The target was an RRM domain-containing protein from Polarella glacialis, with the sequence: MTVGSNDALPELNSQQTQSSLAKPYTDVVTHPSHSQHEDHMTVMIRNIPARFTKAQLLRDFDAHGPSGIDYFFQPVDLQTGKTKGMAFVNFRSKAQAAKFQDQWHRQRLPNHGRGKVLDITAAHVLGITANLAQFTDHTLGSLCKHDALPVVIDEFGRASRHA

The starting design was a helical minibinder of 81 residues: SERDANIRRIIATLEDGIAIYRRGLAVLGPEDPAIMRRFLENEGMDPSLVELVTTAPSPAEMKRRLIAKFQRLIAVLERNL

Predicted structure:
Amino acid sequence: MTVGSNDALPELNSQQTQSSLAKPYTDVVTHPSHSQHEDHMTVMIRNIPARFTKAQLLRDFDAHGPSGIDYFFQPVDLQTGKTKGMAFVNFRSKAQAAKFQDQWHRQRLPNHGRGKVLDITAAHVLGITANLAQFTDHTLGSLCKHDALPVVIDEFGRASRHA
Amino acid sequence: SERDANIRRIIATLEDGIAIYRRGLAVLGPEDPAIMRRFLENEGMDPSLVELVTTAPSPAEMKRRLIAKFQRLIAVLERNL
Repeated sequence: MTVGSNDALPELNSQQTQSSLAKPYTDVVTHPSHSQHEDHMTVMIRNIPARFTKAQLLRDFDAHGPSGIDYFFQPVDLQTGKTKGMAFVNFRSKAQAAKFQDQWHRQRLPNHGRGKVLDITAAHVLGITANLAQFTDHTLGSLCKHDALPVVIDEFGRASRHA
Repeated sequence: SERDANIRRIIATLEDGIAIYRRGLAVLGPEDPAIMRRFLENEGMDPSLVELVTTAPSPAEMKRRLIAKFQRLIAVLERNL
């Protein structure tokens, strides 16, 4: 609970009230149609042991059934290829993110022994599209070369608009 | 391969993002740069891209710059297939 901002977590539970947004415009942030991305939430996970690969992490996170994860990114040091002990994870809904946080916050990964517990907070960049867009051309190319791209996860028959 | 399949899923997601920008920008009209800046910053867009888009001389140019950014990311990914 110490890394990231406590301000980010209140937004997960907060209800937006009237504010200085008296300006006459429609909500451009939420797509006018009922897009599945309208209700998304991204979390940052810290204290991930260095020995866990992204495949192991995703397997463990899905061990209790579908988690709703559609984006998983584990930052690496591009000079050494080593992970930084954190991951950014987007969920298709805030409810799925809250359930995941309830399940994993301050818990240990299987077979971790008695190391640090996971710390899960809301991320600053929310949504799969915004998270992908934050990369520069150079950074994305470097991630490709290091086999360190974010993982995008489809659901059967719902989200895939694959060409 | 799983690597290539993931790259293709990222490309598809970016293409969906292009479509969302086209629909959202066209419907609401980006007449107020301060509102558009706040929206893009809240979406976590790269600060250099936010400046590039919000300093565009017209809504059509702003849209073109957003779409071009995503197309450049797609091109990087396609070169790695």

The site centred on a largely hydrophobic target surface that included Ile128, Leu132, Leu140, Leu149 and Val152, with the acidic Asp137 alongside. The binder laid its first and fourth helices against it. Every structure described here was computed, and every verdict on binding is a prediction drawn from a modelled interface, not a measurement.

In round 1, once Asp46Asn was introduced, the binder was predicted to bind as before. The loop aspartate had only grazed target Gln134, and asparagine likewise brushed Ala133 and Gln134, so the charge seemed to matter little. The starting design remained the parent sequence, the one on which further mutations were made.

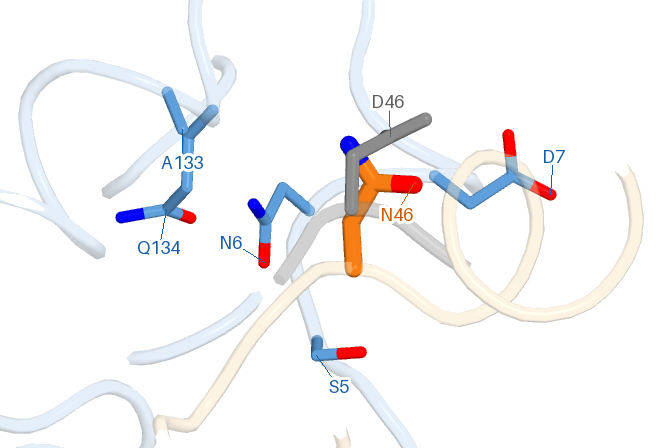
Asp46Asn beside target Ala133 and Gln134, with the old side chain in gray, the new one in orange and target residues in blue. Throughout, dashed lines are the polar contacts of just the one model drawn; the text goes by what most predictions agree on, which may be fewer bonds.

Glu43Thr, in round 2, was computed to be binding-neutral. The glutamate in helix 2 had lightly touched target Leu126 and Ala130. In a shifted pose, threonine also skimmed Val125 but gripped nothing firmly, and it was not kept.

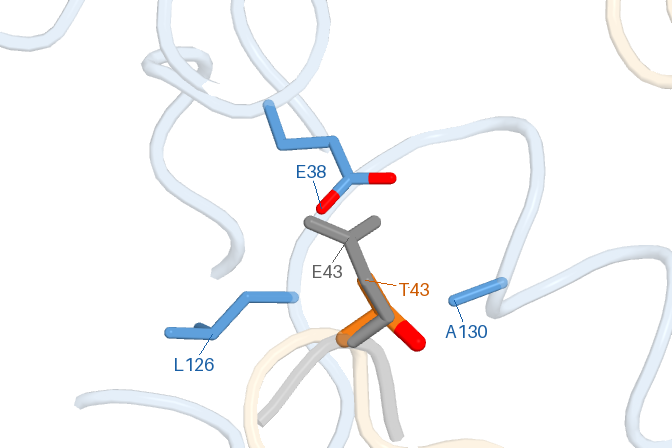
Glu43Thr with target Glu38, Leu126 and Ala130.

Incorporating Arg23Lys in round 3 was not expected to alter affinity. The helix 1 arginine had rested against target His31, whereas lysine found no steady partner as the pose shifted. That contact was apparently dispensable, and the parent sequence stood.

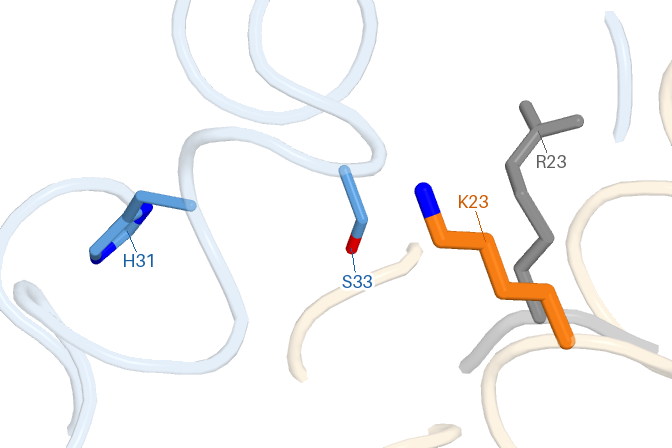
Arg23Lys with target His31 and Ser33.

As for Arg3Ala, Phe39Gln and Asp46Ser in round 4, the modelled binder ended up binding about as well as before. Position 3 lost faint contacts with target Cys144 and Asp147, and position 39 remained unengaged. Ser46 settled against target Gln134, while a shift brought binder Leu49 and Lys69 onto target Ala133. These additions brought no net advantage, and the set was dropped.

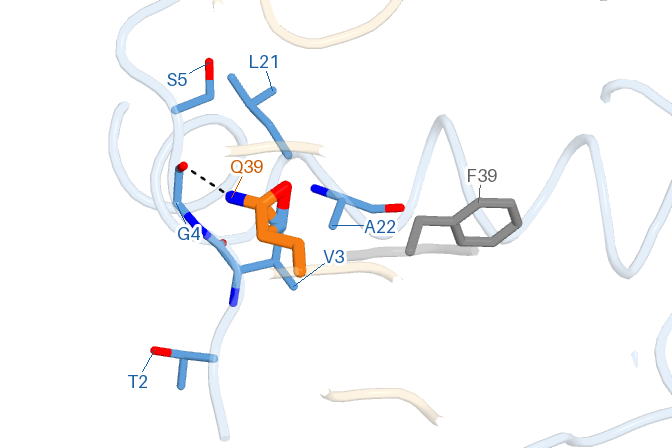
Phe39Gln with target residues including Leu21 and Ala22.

In round 5, Ile7Ala, Phe39Leu and Leu77Glu together appeared to compromise predicted binding severely. Binder Ile7 and Leu77 had both leaned on target Leu149, with Leu77 also meeting Leu140, while Phe39 had no stable contact. The variant could not be placed reliably and was discarded. Trimming one hydrophobic side chain and charging another plausibly disrupted this leucine patch, although no single mutation could be blamed.

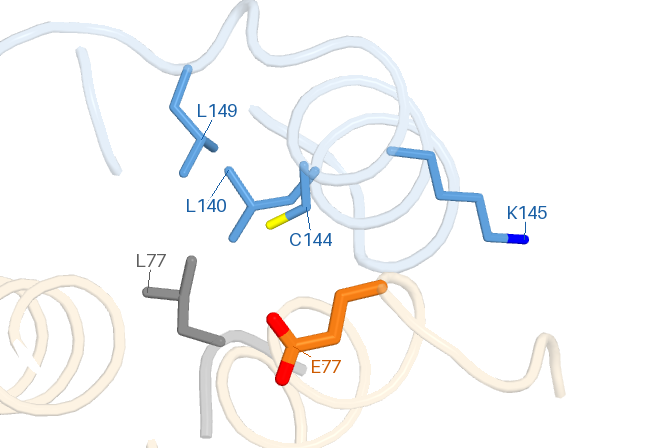
Leu77Glu, overlaid on the parent's pose, with target Leu140, Cys144, Lys145 and Leu149.

With Arg9Lys in place in round 6, the binder was predicted to hold the target as before. Arginine had lain against target Val152 and hydrogen-bonded to its backbone. Lysine lost the bond but, in a shifted pose, kept the packing and reached Ala159. The parent sequence retained arginine.

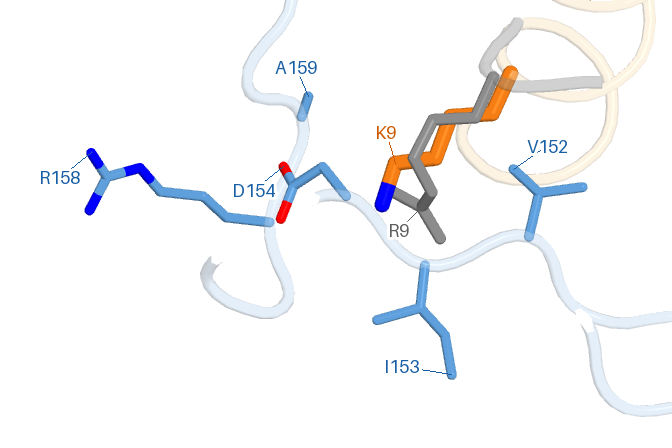
Arg9Lys with target Val152, Arg158 and Ala159.

Leu77Arg, alone in round 7, was a large loss for predicted binding and was rejected. The contacts of this helix 4 position with target Leu140 and Leu149 disappeared, and the binder took a different pose, with arginine against Cys144. Together with round 5, this suggested that the leucine patch needed a nonpolar partner and accommodated charge poorly.

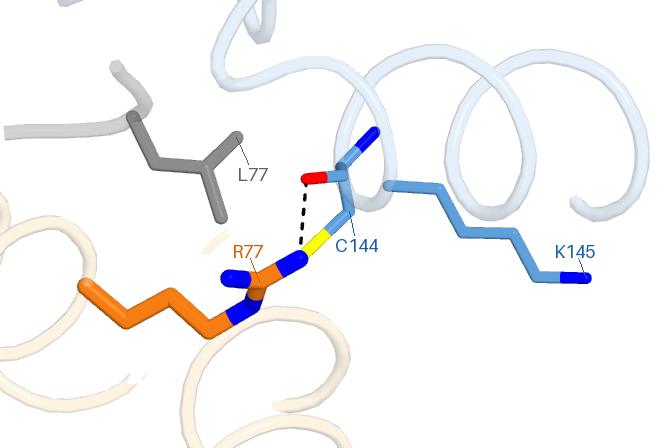
Leu77Arg with target Cys144 and Lys145.

Incorporating Ile35Asn, Phe39Leu and Val76Ile in round 8 left computed affinity about the same. As the pose shifted, binder position 35 released target Tyr25 and Leu39 took it up, perhaps in compensation. Ile76 kept valine's contact with target Asp137 but not with Leu140. Nothing was carried forward, though the tolerance of Phe39Leu here pointed to the other mutations as the trouble in round 5.

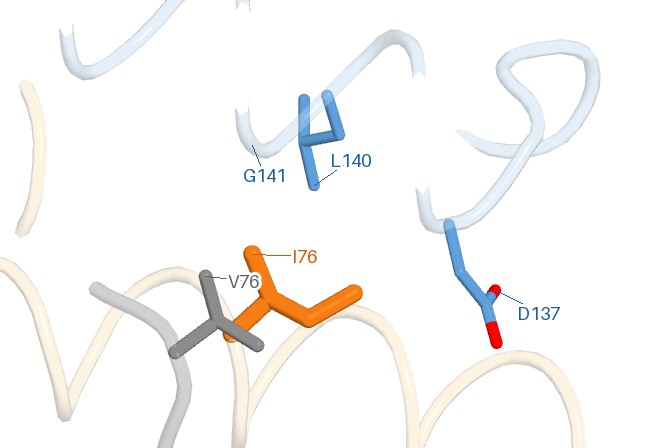
Val76Ile with target Asp137, Leu140 and Gly141.

As for Arg9Leu in round 9, predicted binding ended up much as before, and the parent sequence stayed. The pose shifted, and leucine still covered target Val152 without the hydrogen bond to its backbone. As with lysine, an aliphatic contact seemed sufficient.

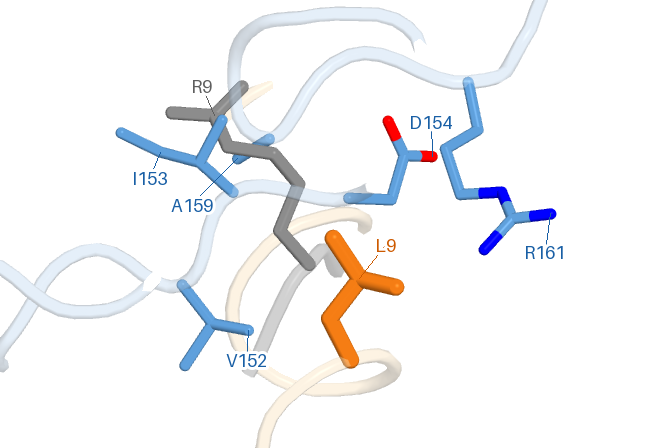
Arg9Leu with target Val152, Ile153 and Asp154.

According to the calculations in round 10, Arg3Tyr, Arg23Trp and Asp32Leu appeared neutral. Tyr3 merely brushed target Cys144 and Asp147, as arginine had, Trp23 gave up target His31, and position 32 had no steady partner either way. The pose moved, but the new hydrophobic groups found little to cover and were not retained.

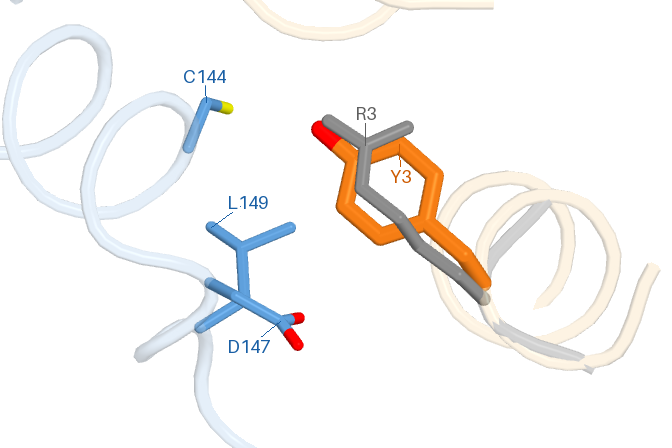
Arg3Tyr with target Cys144, Asp147 and Leu149.

Once Phe39Met was introduced in round 11, the binder was predicted to bind more tightly. Phenylalanine had made no lasting contact from helix 2, but methionine nestled against target Ala22. The pose shifted, bringing binder Ile10, Tyr21 and Met36 onto target Pro150, Pro32 and Tyr25, respectively. A flexible, unbranched, nonpolar chain may have fitted better than glutamine or leucine, although those had been tried only in combinations. This variant became the parent sequence.

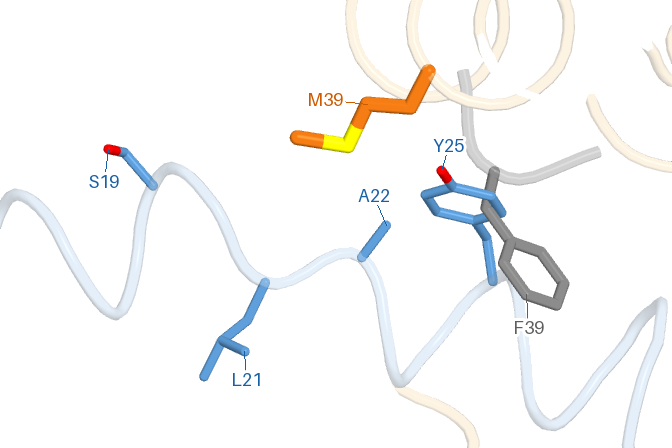
Phe39Met with target Ser19, Leu21, Ala22 and Tyr25.

The combination of Gly17Ala, Tyr21Phe and Thr55Ser in round 12 was a loss for modelled binding. Binder Tyr21 had sat against target Val28 and Pro32, whereas Phe21, like Ala17, only grazed Thr129 in a shifted pose. Position 55 remained unengaged. Binder Ile10, Met36 and Met45 also lost target Pro150, Tyr25 and Val29, respectively. Either the missing hydroxyl or the methyl added at position 17 might have disturbed the fit, and the set was discarded.

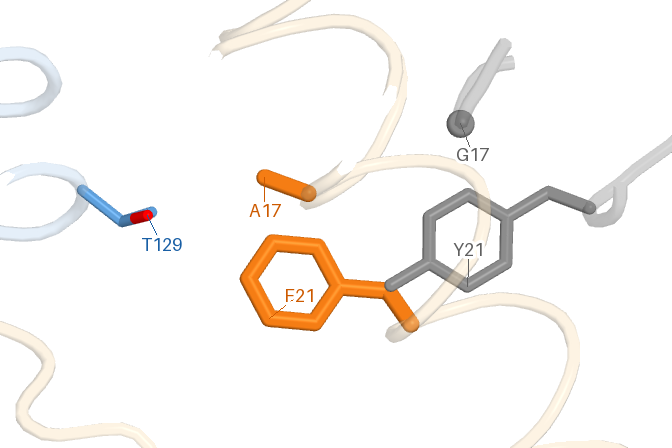
Tyr21Phe and Gly17Ala with target Thr129.

Incorporating Glu2Ala, Asn6His and Leu28Phe in round 13 was expected to reduce affinity. Binder Asn6 had hydrogen-bonded to the backbone of target Pro150 and Val152. Histidine kept the Pro150 bond and touched Val151, but apparently could not reproduce the amide's bridge. Ala2 gained target His162, Phe28 nearly lost Val28, and the contacts of Ile10, Met36 and Met45 forfeited in round 12 vanished again. The causes could not be separated, and the parent sequence stood.

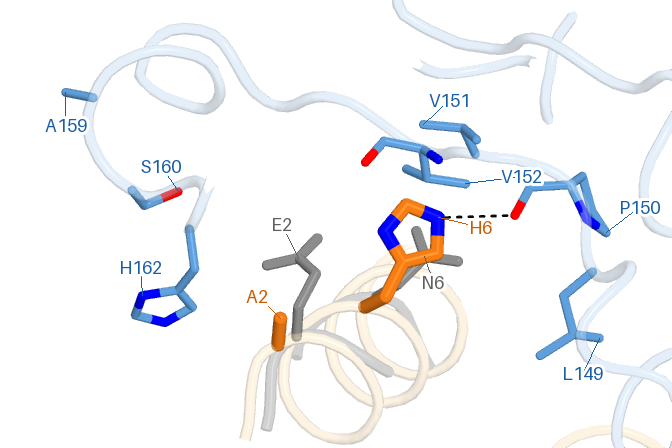
Asn6His and Glu2Ala with target Pro150, Val151, Val152 and His162.

As for Thr13Ile, Asp46Ser and Lys63Met in round 14, the binder ended up with far better predicted binding. Ile13 kept threonine's contacts with target Ile128 and Leu132 and added Thr129 and Val152, replacing a hydroxyl with hydrocarbon in nonpolar surroundings. Position 46 left target Gln134, where aspartate had by then made packing and a backbone hydrogen bond. Serine instead lay against Gly127, Thr129 and Ala130 and hydrogen-bonded to the backbone of Ile128, Thr129 and Ala130, at the start of a target helix. Position 63 made no steady contact before or after.

The pose shifted, placing binder Met45 on target Thr129 and binder Pro47 on Met41 and Leu126, while binder Ile10, Leu14 and Tyr21 released Pro150, Leu132 and Pro32, respectively. Because Ser46 had not made these bonds in round 4, its role probably depended on the surrounding sequence. All three mutations entered the parent sequence.

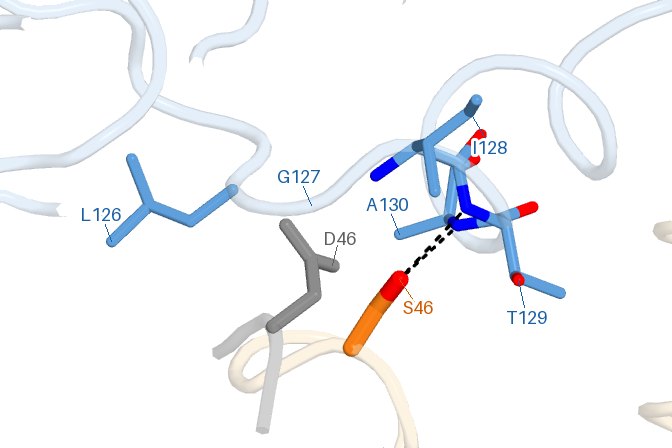
Asp46Ser with target Leu126 through Ala130.

In the round 15 calculations, Ser46Gln, Met62Tyr and Leu73Trp appeared to compromise binding greatly. Gln46 lost serine's hydrogen bonds and only skimmed target Leu126, and its neighbours Met45 and Pro47 lost their new packing. Position 62 remained unengaged. Where Leu73 had met target Leu140, tryptophan spread across Leu132, Ala133, Phe135, Thr136, Asp137 and Leu140 and hydrogen-bonded to Asp137. This broader contact did not rescue the variant, which was rejected. Glutamine may have been too long for the loop's seat, or tryptophan may have wedged the partners out of register.

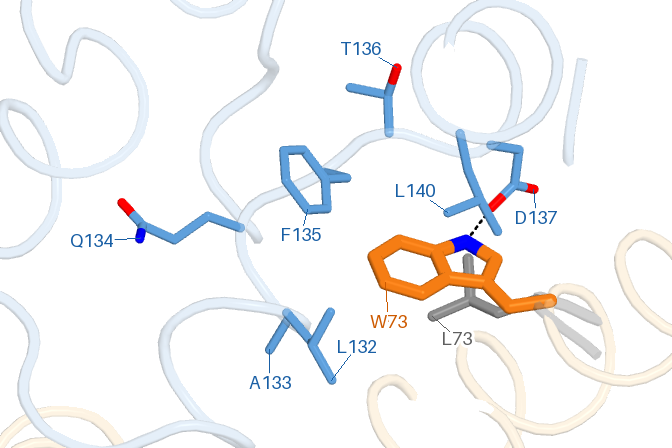
Leu73Trp with target Leu132 through Asp137 and Leu140.

Once Ile13Thr was made in round 16, the binder was predicted to bind more loosely. Threonine still met target Ile128 and Leu132 but lost Thr129 and Val152, and the return of binder Leu14 to target Leu132 did not compensate. This reversion isolated a contribution from Ile13, probably through fuller hydrophobic packing, and isoleucine stayed.

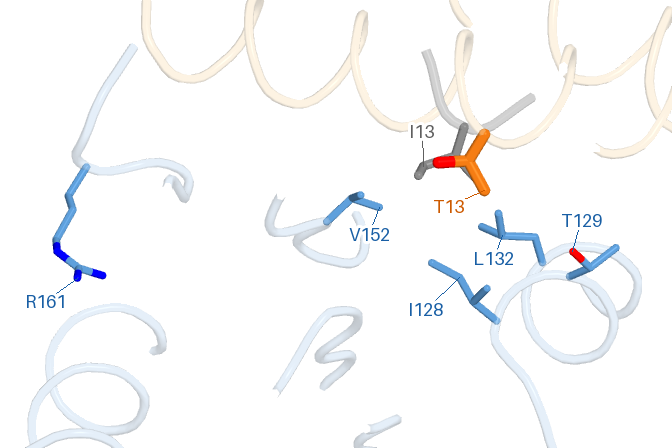
Ile13Thr with target Ile128, Thr129, Leu132 and Val152.

Arg9Tyr, in round 17, was binding-neutral in the model and was not adopted. Tyrosine gave up arginine's hydrogen bond to the target Val152 backbone and its contact with Arg158, lying instead along Val152, Ile153 and Asp154. Binder Val76 regained target Leu140. Again, position 9 accepted a different side chain that still covered Val152.

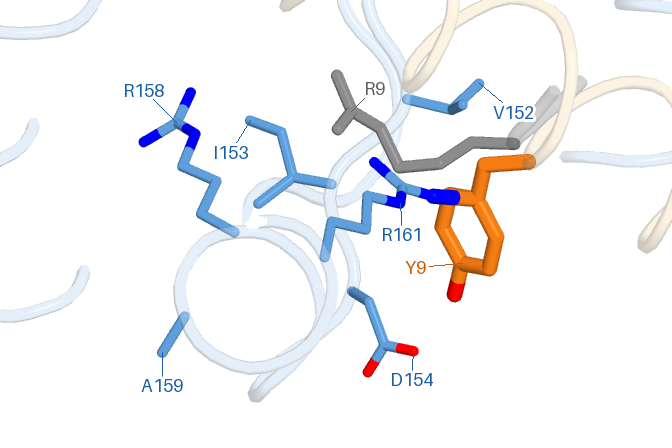
Arg9Tyr with target Val152, Ile153, Asp154 and Arg158.

The best design overall was that of round 14, carrying Thr13Ile, Phe39Met, Asp46Ser and Lys63Met. It was predicted to bind far better than the start, and its interface was modelled with confidence. Its sequence was: SERDANIRRIIAILEDGIAIYRRGLAVLGPEDPAIMRRMLENEGMSPSLVELVTTAPSPAEMMRRLIAKFQRLIAVLERNL

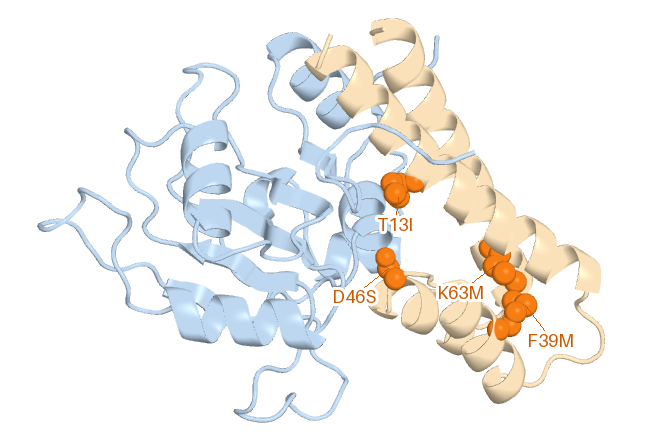
The final complex, with the target in pale blue, the binder in pale orange and the side chains that differ from the start as orange spheres.

The predictions favored a binder that covered the target's hydrophobic surface with aliphatic side chains: Ile10 and Ile13 against target Leu132 and Val152, and Ile7, Leu73 and Leu77 over the patch formed by Leu140 and Leu149. Single mutations supported Ile13 and Leu77 most directly. Around this core, binder Phe70 covered target Thr129 and Ala133, binder Asn6 and Lys69 bonded to the target backbone, and binder Arg65 and Arg72 formed salt bridges with Glu11 and Asp137.

The best model also placed a small hydrogen-bonding residue, Ser46, against the target backbone from Ile128 to Ala130, with binder Met45, Pro47, Ser48 and Leu49 extending the contact. Methionine was favored at position 39 when introduced, although neither it nor Met63 held a steady contact in the final interface. Position 9 tolerated varied side chains that reached target Val152. The predictions argued most clearly against charge at position 77 and threonine at position 13. Less certainly, because the mutations came in groups, they argued against bulkier residues at positions 6, 46 and 73 and against disturbing Gly17 and Tyr21.